A nanobody against a bacterial diamine N-acetyltransferase

The target is a bacterial diamine N-acetyltransferase, an enzyme that transfers acetyl groups to small amines. Its site for the binder, a 124-residue nanobody, spans helices, strands and loops, and mixes hydrophobic side chains with acidic ones. All structures and outcomes described here are computed from models of the interface rather than measured.

Target sequence: MNVIFESENIVYVRPSFDLVLDYLEMVNDIDNVARFIGERSEPLTEQQEIDYIKDKMDNNATMFSMLEKGTNKFIGNIEFFNRVFEEAEWGIVITTSMQNKGYGTEALKRSVEYGFNELGLNRIYLGVYVNNPRAIHVYENCGFKEYERDDVDVFMEITKGE

Starting nanobody: QVQLQESGGGLVQPGGSLRLSCAASGFTFSFSWVSWVRQAPGEGREWVSGIRRDGGNTDYADSVKGRFTIARDNVKNTLYLLMDSLKSDDTAVYYCAKKHPGGDFYMIYFYDSWGQGTQVTVSS

Here is the predicted structure of the unmutated complex.
């Protein structure tokens, strides 16, 4: 797998069929992962995951898989969505065994640098559940500011040069 | 409270048309990804169509392309599905669904809120 960029402890690679079982384990963990990316009635099948990854590859999505330096263990995925007018939405999902190790914060900081310096963005935004105060604190500590909120979601942004 | 309320279902003959509506409240509709998902008797849920936050890009399941049209009105907080050339295979409960605000990760498969559904029956 070709490394596209890296941070202190993480290498970032394009999505790969070699990681399909890792993706599947991550998204099928209902209690620790799936509830933060949405509801579903059933686990994804291997074929559904293959089809999803194929679609991301075919559309040249700005999506990266994160691997731990030294071990090549799968950490999770990041993606820039909706790239329009030098702005994009950002999202992250981390597999259960790699949570709470500082990788989310590291990936966020590196993604902001990458988005501003390599993708030519001047604004990165995201949404997060109101009931996820840990993630909100991580975003705030990395310089994100709330710009909108409702009863269920907080919407946050960071602007280049601020 | 997030609320999604579908309407416009009913009984229709093959070749007929229906317009479904989904009234949304309790969240910032204009910031959300929304989709139509259907469930035929005895089957799993099948994604039908999705539309981006700004109403720009639309996407459709192959089984409905050219026959169904999705739209959103961010002023009225309403999602629509215009269904033309209906077939018996379109018989299902149609749900409006909202995606988690963390982007479109697995949008076809995962949603954080659902409506109660509206029944569409295509019967000859």
């Amino acid at each position: 797998m070709n490394v596209i960029f890296e941070s202190e402890n993480i290498v970032y690679v394009r999505p790969s069929f070699d990681l399909v079982l890792d993706y599947l384990e991550m998204v099928n963990d209902i209690d620790n992962v799936a509830r933060f990316i949405g509801e579903r009635s059933e686990p994804l099948t291997e074929q559904q995951e293959i089809d999803y990854i194929k679609d991301k590859m075919d559309n040249n999505a700005t999506m990266f898989s994160m691997l731990e330096k030294g071990t090549n263990k799968f950490i999770g995925n990041i993606e820039f969505f909706n790239r329009v007018f030098e702005e994009a939405e950002w999202g992250i999902v981390i597999t259960t065994s790699m949570q709470n190790k500082g990788y989310g914060t590291e990936a966020l900081k590196r993604s902001v640098e990458y988005g501003f310096n390599e993708l030519g963005l001047n604004r990165i935004y995201l949404g997060v559940y109101v009931n996820n105060p840990r993630a909100i604190h991580v975003y705030e500590n990395c310089g994100f500011k709330e710009y909108e909120r409702d009863d269920v979601d907080v919407f946050m942004e960071i602007t280049k040069g601020e | 409270q997030v609320q999604l309320q579908e309407s416009g279902g009913g009984l229709v003959q093959p070749g007929g048309s229906l317009r479904l509506s989904c009234a949304a409240s309790g969240f910032t509709f204009s910031f959300s990804w929304v989709s139509w998902v259907r469930q035929a008797p005895g089957e799993g849920r099948e994604w039908v169509s999705g539309i981006r936050r700004d109403g720009g890009n639309t996407d459709y399941a192959d089984s409905v392309k050219g026959r169904f049209t999705i739209a959103r009105d961010n002023v009225k907080n309403t999602l629509y599905l215009l269904m033309d050339s209906l077939k018996s295979d379109d018989t299902a409960v149609y749900y409006c669904a909202k995606k988690h605000p963390g982007g479109d990760f697995y949008m076809i498969y995962f949603y954080d809120s659902w409506g109660q559904g509206t029944q569409v029956t295509v019967s000859s």

Numbering runs sequentially along each chain, without an antibody scheme. Each design is compared with its parent, the best design up to that point.

The D54N+H100A variant is predicted to bind the target far better than the starting nanobody. In CDR3, His100 lay against target Phe36, Ile37 and Tyr129, with hydrogen bonds to the Phe36 backbone and to Tyr129. Alanine keeps only the Ile37 contact, while binder Tyr109 gains one with target Arg40. Position 54, in CDR2, has no lasting contact before or after. The smaller side chain at 100 may let the loop settle more easily, but the two effects cannot be separated. Both mutations are carried forward.

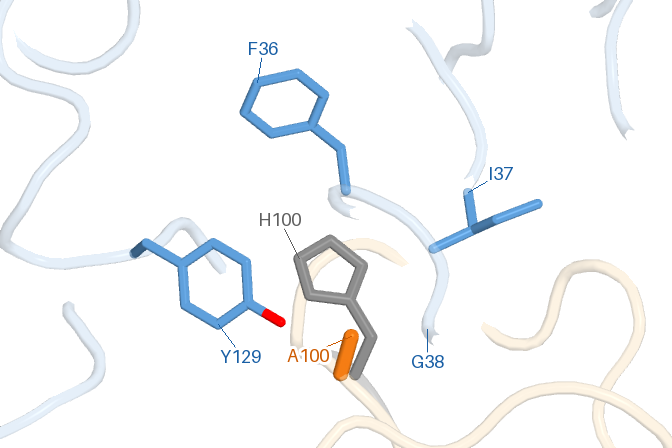
H100A, with the old side chain in gray, the new one in orange, and target Phe36, Ile37, Gly38 and Tyr129 in blue. These views use one predicted model apiece and draw its polar contacts as dashes; some don't hold up in repeat predictions, and the text doesn't count them.

In the G103R+D112S variant, the modelled interaction is far weaker than in the parent. Within CDR3, the Gly103 backbone hydrogen-bonded to target Glu89, and Asp112 to target Tyr129. The variant cannot be placed reliably on the target, so there are no new contacts to explain the loss.

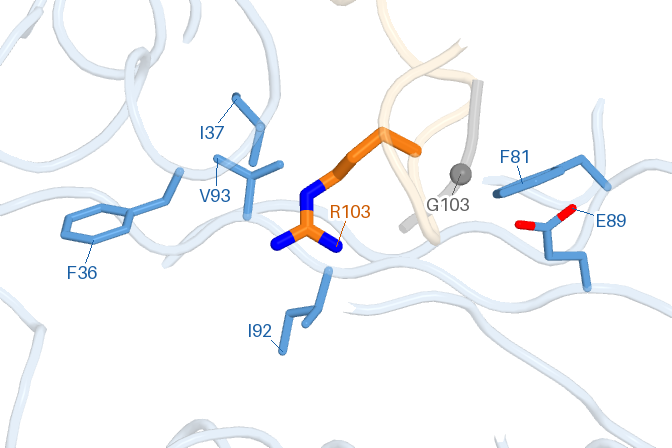
G103R among target Phe36, Ile37, Phe81, Glu89, Ile92 and Val93.

When R52Y is introduced into the parent, predicted binding declines. Arginine and tyrosine alike only graze target Asn82 from this CDR2 position. The cost may lie in CDR3, where Lys99 loses its hydrogen bond to the target Ile37 backbone and Gly103 its bond to target Glu89, although binder Asp104 gains a salt bridge to target Lys56.

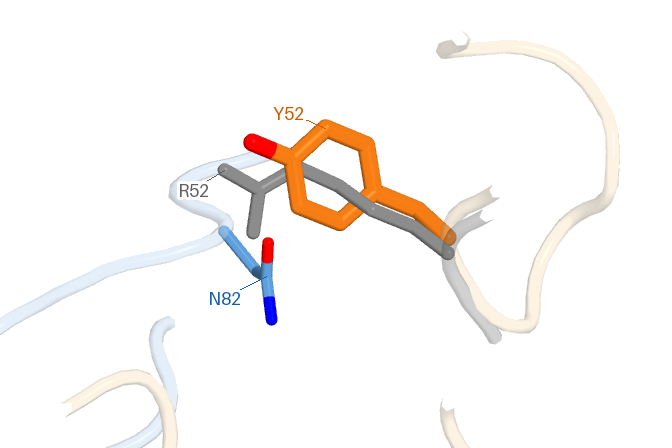
R52Y beside target Asn82.

For R52Y+F105P, we would expect weaker binding than the parent's. Phe105, in CDR3, covered a broad patch of target strands that includes Phe81, Gly91, Ile92 and Val93, of which proline reaches only Phe81. The nanobody shifts, and its Tyr52 now rests on target Asn82 and Tyr125 and hydrogen-bonds to Glu89. These gains apparently cannot replace the packing of the phenyl ring.

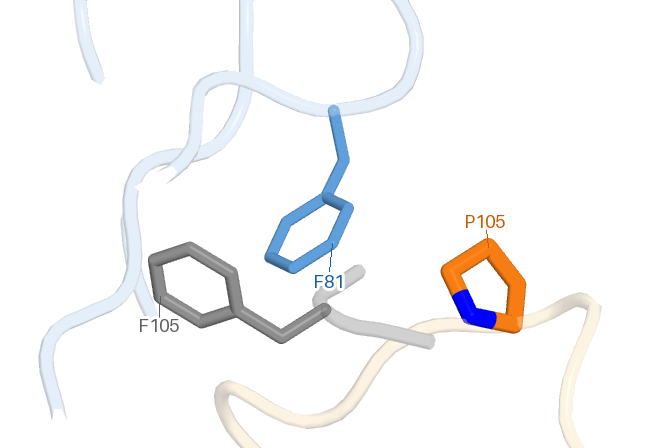
F105P near target Phe81, with the old binder superimposed on the new pose.

G103R on its own greatly weakens the predicted interaction. Arginine lies against target Ile37 and Val93 and hydrogen-bonds to target Tyr52, but the backbone bond to Glu89 is gone, as is the one between binder Gly102 and target Gly127. Glycine probably lets this turn approach the target strands more closely than a long side chain allows.

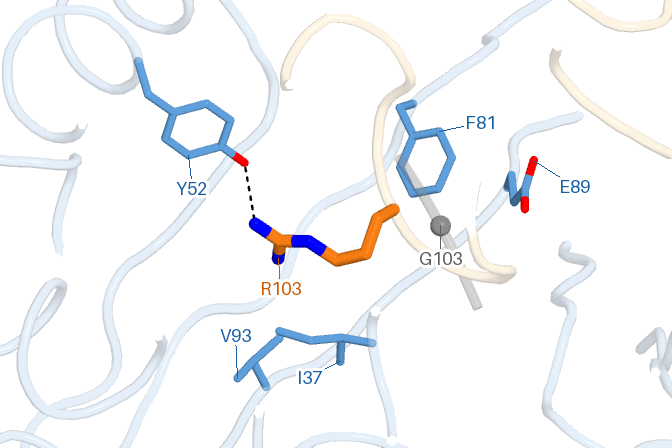
G103R with target Ile37, Tyr52, Phe81, Glu89 and Val93.

The Y106P+Y111F variant is computed to bind far worse. In CDR3, Tyr106 nestled among target Val27, Leu44, Glu49 and Tyr52, hydrogen-bonding to Glu49 and, through its backbone, to Tyr52. Proline, with neither an aromatic ring nor a backbone NH, makes only glancing contact. Position 111 also loses its backbone bond to target Glu39, and the nanobody moves, so either mutation may contribute.

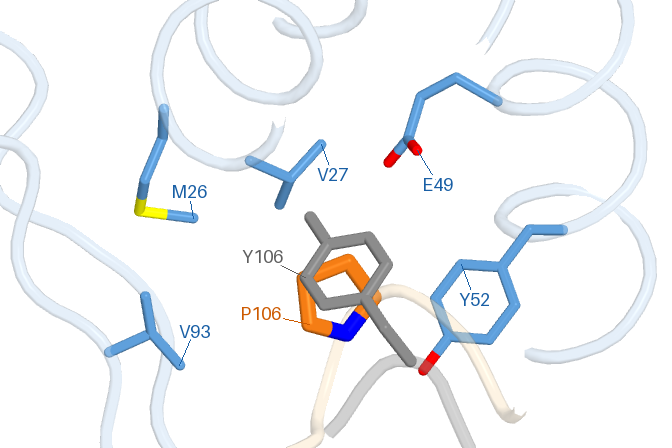
Y106P near target Val27, Glu49, Tyr52 and Val93, with the old binder overlaid on the new pose.

In the Y106M variant, the predicted association is weaker than in the parent. Methionine holds none of the tyrosine's contacts, and the nanobody changes position. Hydrophobicity alone seems insufficient where a ring can lie against the target helices and offer a hydroxyl to Glu49.

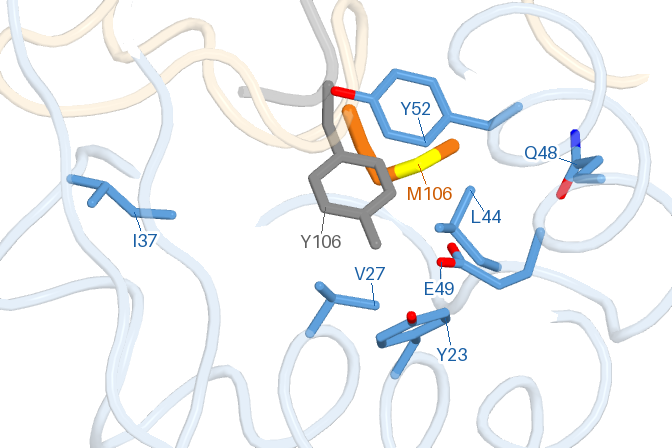
Y106M amid target Val27, Leu44, Glu49 and Tyr52.

When G102D+F105W is introduced, modelled binding declines. Tryptophan touches the same target residues as phenylalanine did. Aspartate loses the glycine's backbone bond to target Gly127 and sits loosely by target Phe36 and Ile37, poor company for a charge. That makes G102D a plausible cause, though it is not tested alone.

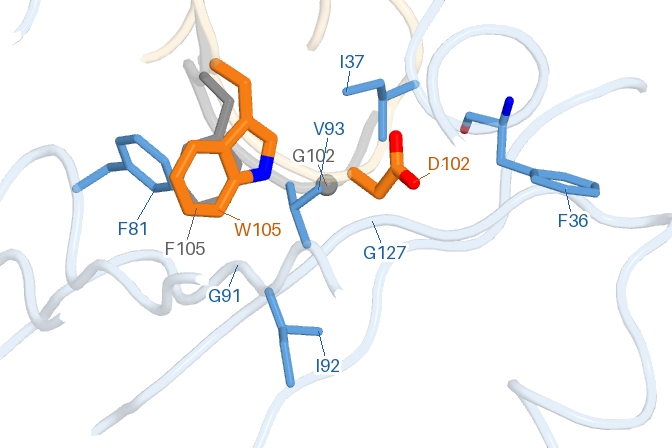
F105W and G102D with target Phe36, Ile37, Phe81, Val93 and Gly127.

For A100F+F110H, binding is expected to be far weaker than the parent's. Ala100 touched target Ile37, and Phe110, also in CDR3, spread across target Ala34, Ile37 through Arg40, and Leu44. No dependable arrangement emerges for the variant. Crowding at 100 and a more polar ring at 110 are possible reasons, with no contacts to confirm them.

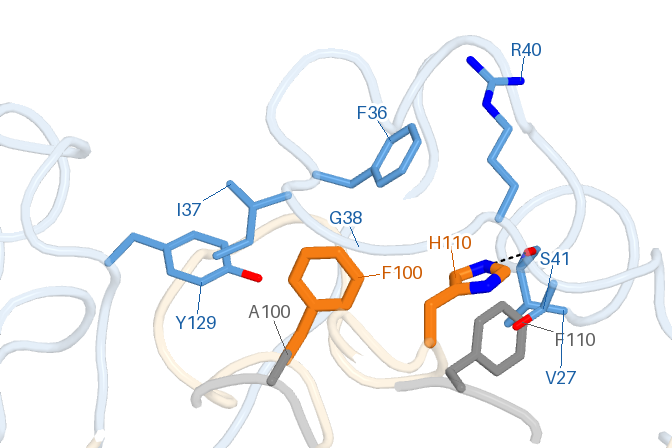
F110H and A100F near target Phe36, Ile37, Gly38, Arg40 and Tyr129.

G103H+F105I sharply weakens the computed interaction. Histidine gives up the backbone bond to target Glu89 and merely brushes Ile92 and Val93. Isoleucine keeps target Asn77 through Glu79 and adds a backbone bond to target Tyr52, but leaves Phe81 and Gly91 through Val93. The result fits a preference for glycine at 103 and an aromatic ring at 105.

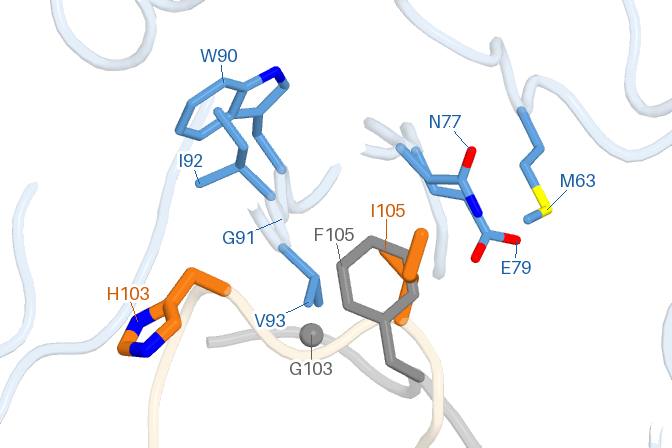
F105I and G103H beside target Asn77, Glu79, Gly91, Ile92 and Val93.

The R53K+Y111I variant is predicted to bind worse. Lysine preserves the CDR2 salt bridge to target Glu89, whereas isoleucine loses the backbone bond to target Glu39. The nanobody shifts, and its Tyr109 and Phe110 part from target Arg40. A beta-branched residue at 111 may disturb the backbone pairing, although a cost from lysine is not excluded.

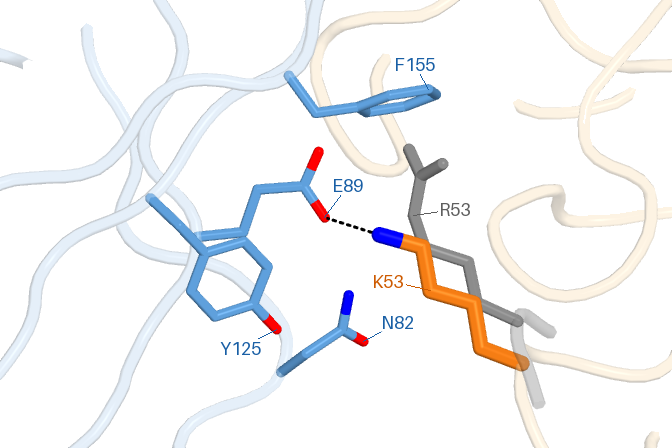
R53K with target Asn82, Glu89, Tyr125 and Phe155.

In the F31L+R52Y variant, modelled binding is stronger than in the parent. In CDR1, leucine retains the phenylalanine's contacts with target Glu148 and Phe155 but drops Tyr147, while binder Thr28 gains contact with Phe155. Binder Tyr52 now sits against target Asn82 and hydrogen-bonds to Glu89. Since R52Y alone was unfavorable in the same parent, F31L makes the difference, perhaps by letting the loops seat differently. Whether leucine would help without the tyrosine is unknown. This design becomes the parent.

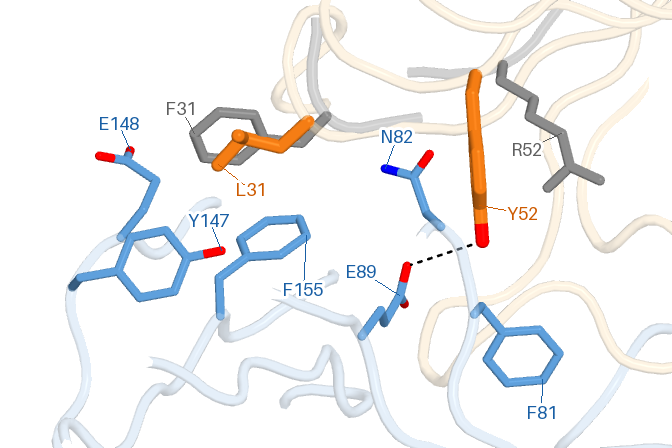
F31L and R52Y with target Asn82, Glu89, Tyr147, Glu148 and Phe155.

When A100I+F110I is introduced into this parent, predicted binding falls steeply. Ile100 touches target Ile37 and Tyr129, just as alanine does in this parent. Ile110 keeps Ile37 but misses target Gly38, Arg40 and Leu44, and binder Lys99 and Tyr111 lose their bonds to the target backbone. The broad phenyl ring may anchor this stretch, though bulk at 100 could also matter.

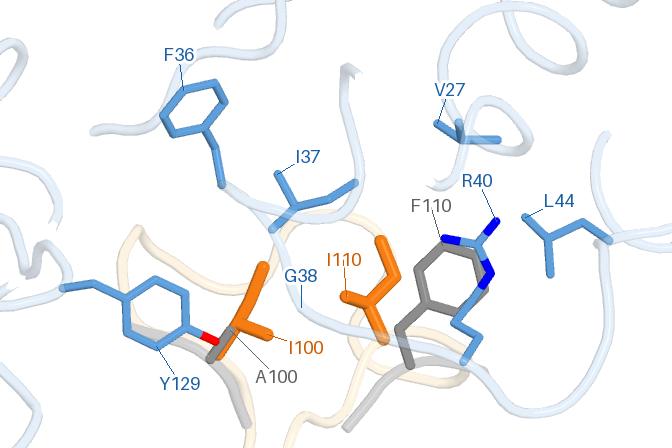
F110I and A100I among target Ile37, Gly38, Arg40, Leu44 and Tyr129.

For Y109W, we would expect binding on par with the parent's. Tryptophan keeps this CDR3 position's contacts with target Arg40, Leu44 and Gln48 and adds target Tyr52. There seems to be room for the larger ring but little reward, and the parent is retained.

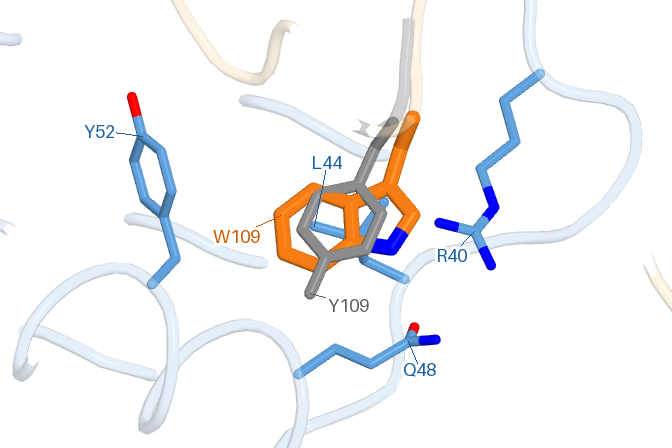
Y109W against target Arg40, Leu44, Gln48 and Tyr52.

N57H+Y109W weakens the predicted interaction. In CDR2, Asn57 hydrogen-bonded to target Asn82, which histidine only skims, while tryptophan keeps the tyrosine's contacts. Because Y109W alone was neutral, the loss points to N57H and probably to that missing bond.

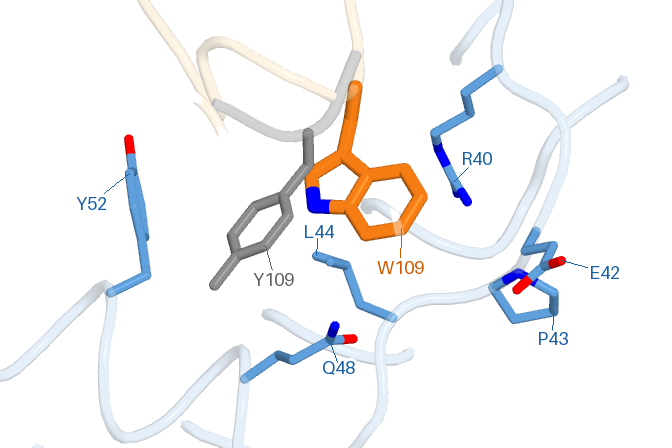
Y109W with target Arg40, Glu42, Pro43, Leu44, Gln48 and Tyr52.

The G55T variant is computed to bind worse. This CDR2 glycine had no stable contact, and threonine gains one with target Val84. Elsewhere, however, binder Thr28 leaves target Phe155 and binder Gly102 loses its bond to target Gly127. A new contact at the edge may thus unsettle more useful ones.

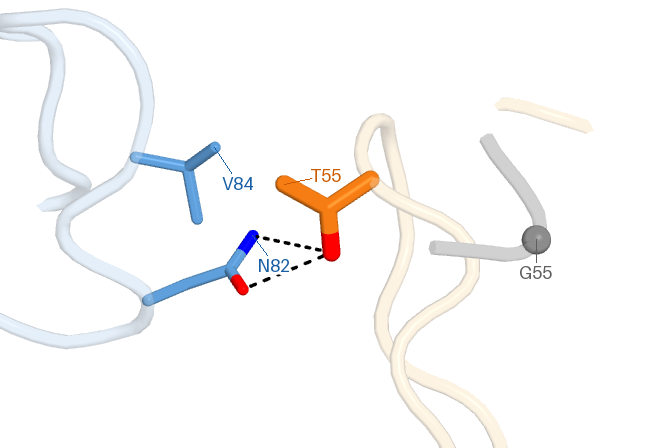
G55T near target Asn82 and Val84, with the old binder superimposed on the new pose.

In the M107Y variant, predicted binding is stronger than in the parent. The CDR3 methionine made no persistent contact, and tyrosine only just reaches target Asp55, while binder Phe105 loses touch with target Ile78. These contacts do not explain the gain. The mutation is carried forward.

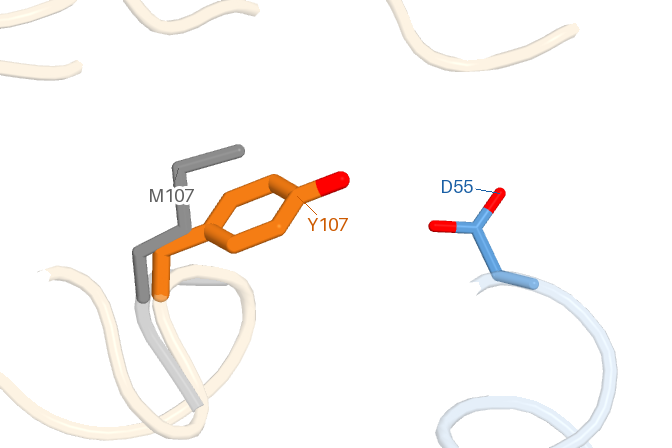
M107Y beside target Asp55.

When N57L+Y109W is introduced, modelled binding drops sharply. Leucine has no polar side chain to bond with target Asn82, while tryptophan keeps the contacts with target Leu44 and Gln48. The bonds from binder Lys99 to target Ile37 and from binder Gly103 to target Glu89 also disappear. Losing Asn57 is the likelier cause, although Y109W was tested alone only in the previous parent.

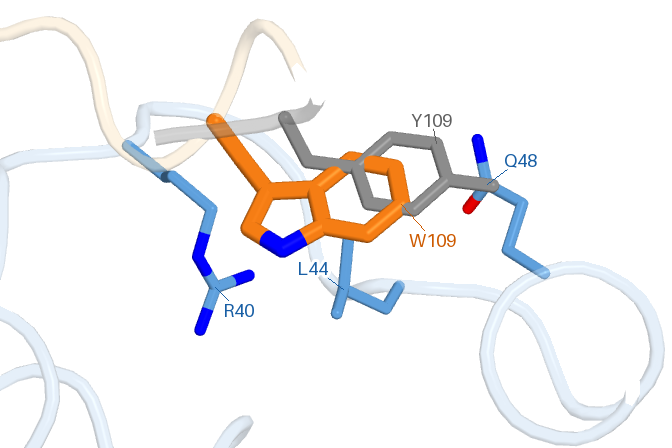
Y109W next to target Arg40, Leu44 and Gln48.

The best design overall is F31L+R52Y+D54N+H100A+M107Y. It is predicted to bind far better than the starting nanobody, and its interface is modelled with confidence.

Final sequence: QVQLQESGGGLVQPGGSLRLSCAASGFTFSLSWVSWVRQAPGEGREWVSGIYRNGGNTDYADSVKGRFTIARDNVKNTLYLLMDSLKSDDTAVYYCAKKAPGGDFYYIYFYDSWGQGTQVTVSS

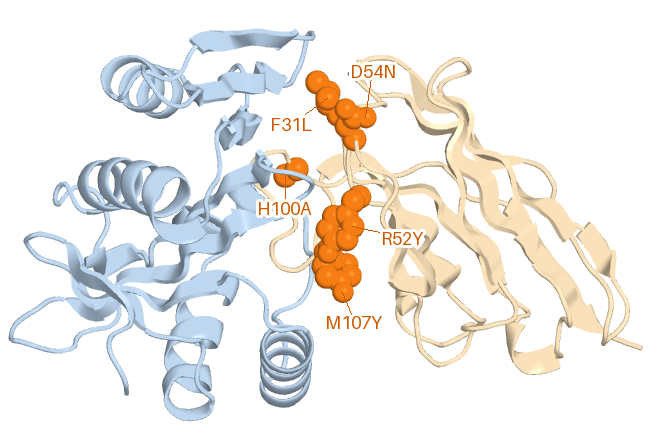
The final complex, with the target in pale blue, the binder in pale orange, and side chains that differ from the start as orange spheres.

Against this target, the predictions favor an interface carried by CDR3. They favor aromatic side chains at three binder positions: Phe105 on the target strands around Phe81 and Val93, Tyr106 on the helices by Val27 and Glu49, and Phe110 along Ile37 to Leu44. Glycines at 102 and 103 suit backbone bonding to target Gly127 and Glu89, and Tyr111 pairs with the target Glu39 backbone. Alanine appears best among the residues tried at 100, though always in paired mutations. Position 109 accepts tyrosine or tryptophan, and 107 prefers tyrosine to methionine.

Outside CDR3, the models favor Asn57 as a hydrogen-bond partner for target Asn82, and Leu31 together with binder Tyr52, while retaining the salt bridge from Arg53 to target Glu89. They disfavor bulk at binder glycines 55 and 103, and probably 102, as well as aliphatic replacements for the main aromatic residues and new contacts gained at the expense of backbone hydrogen bonds.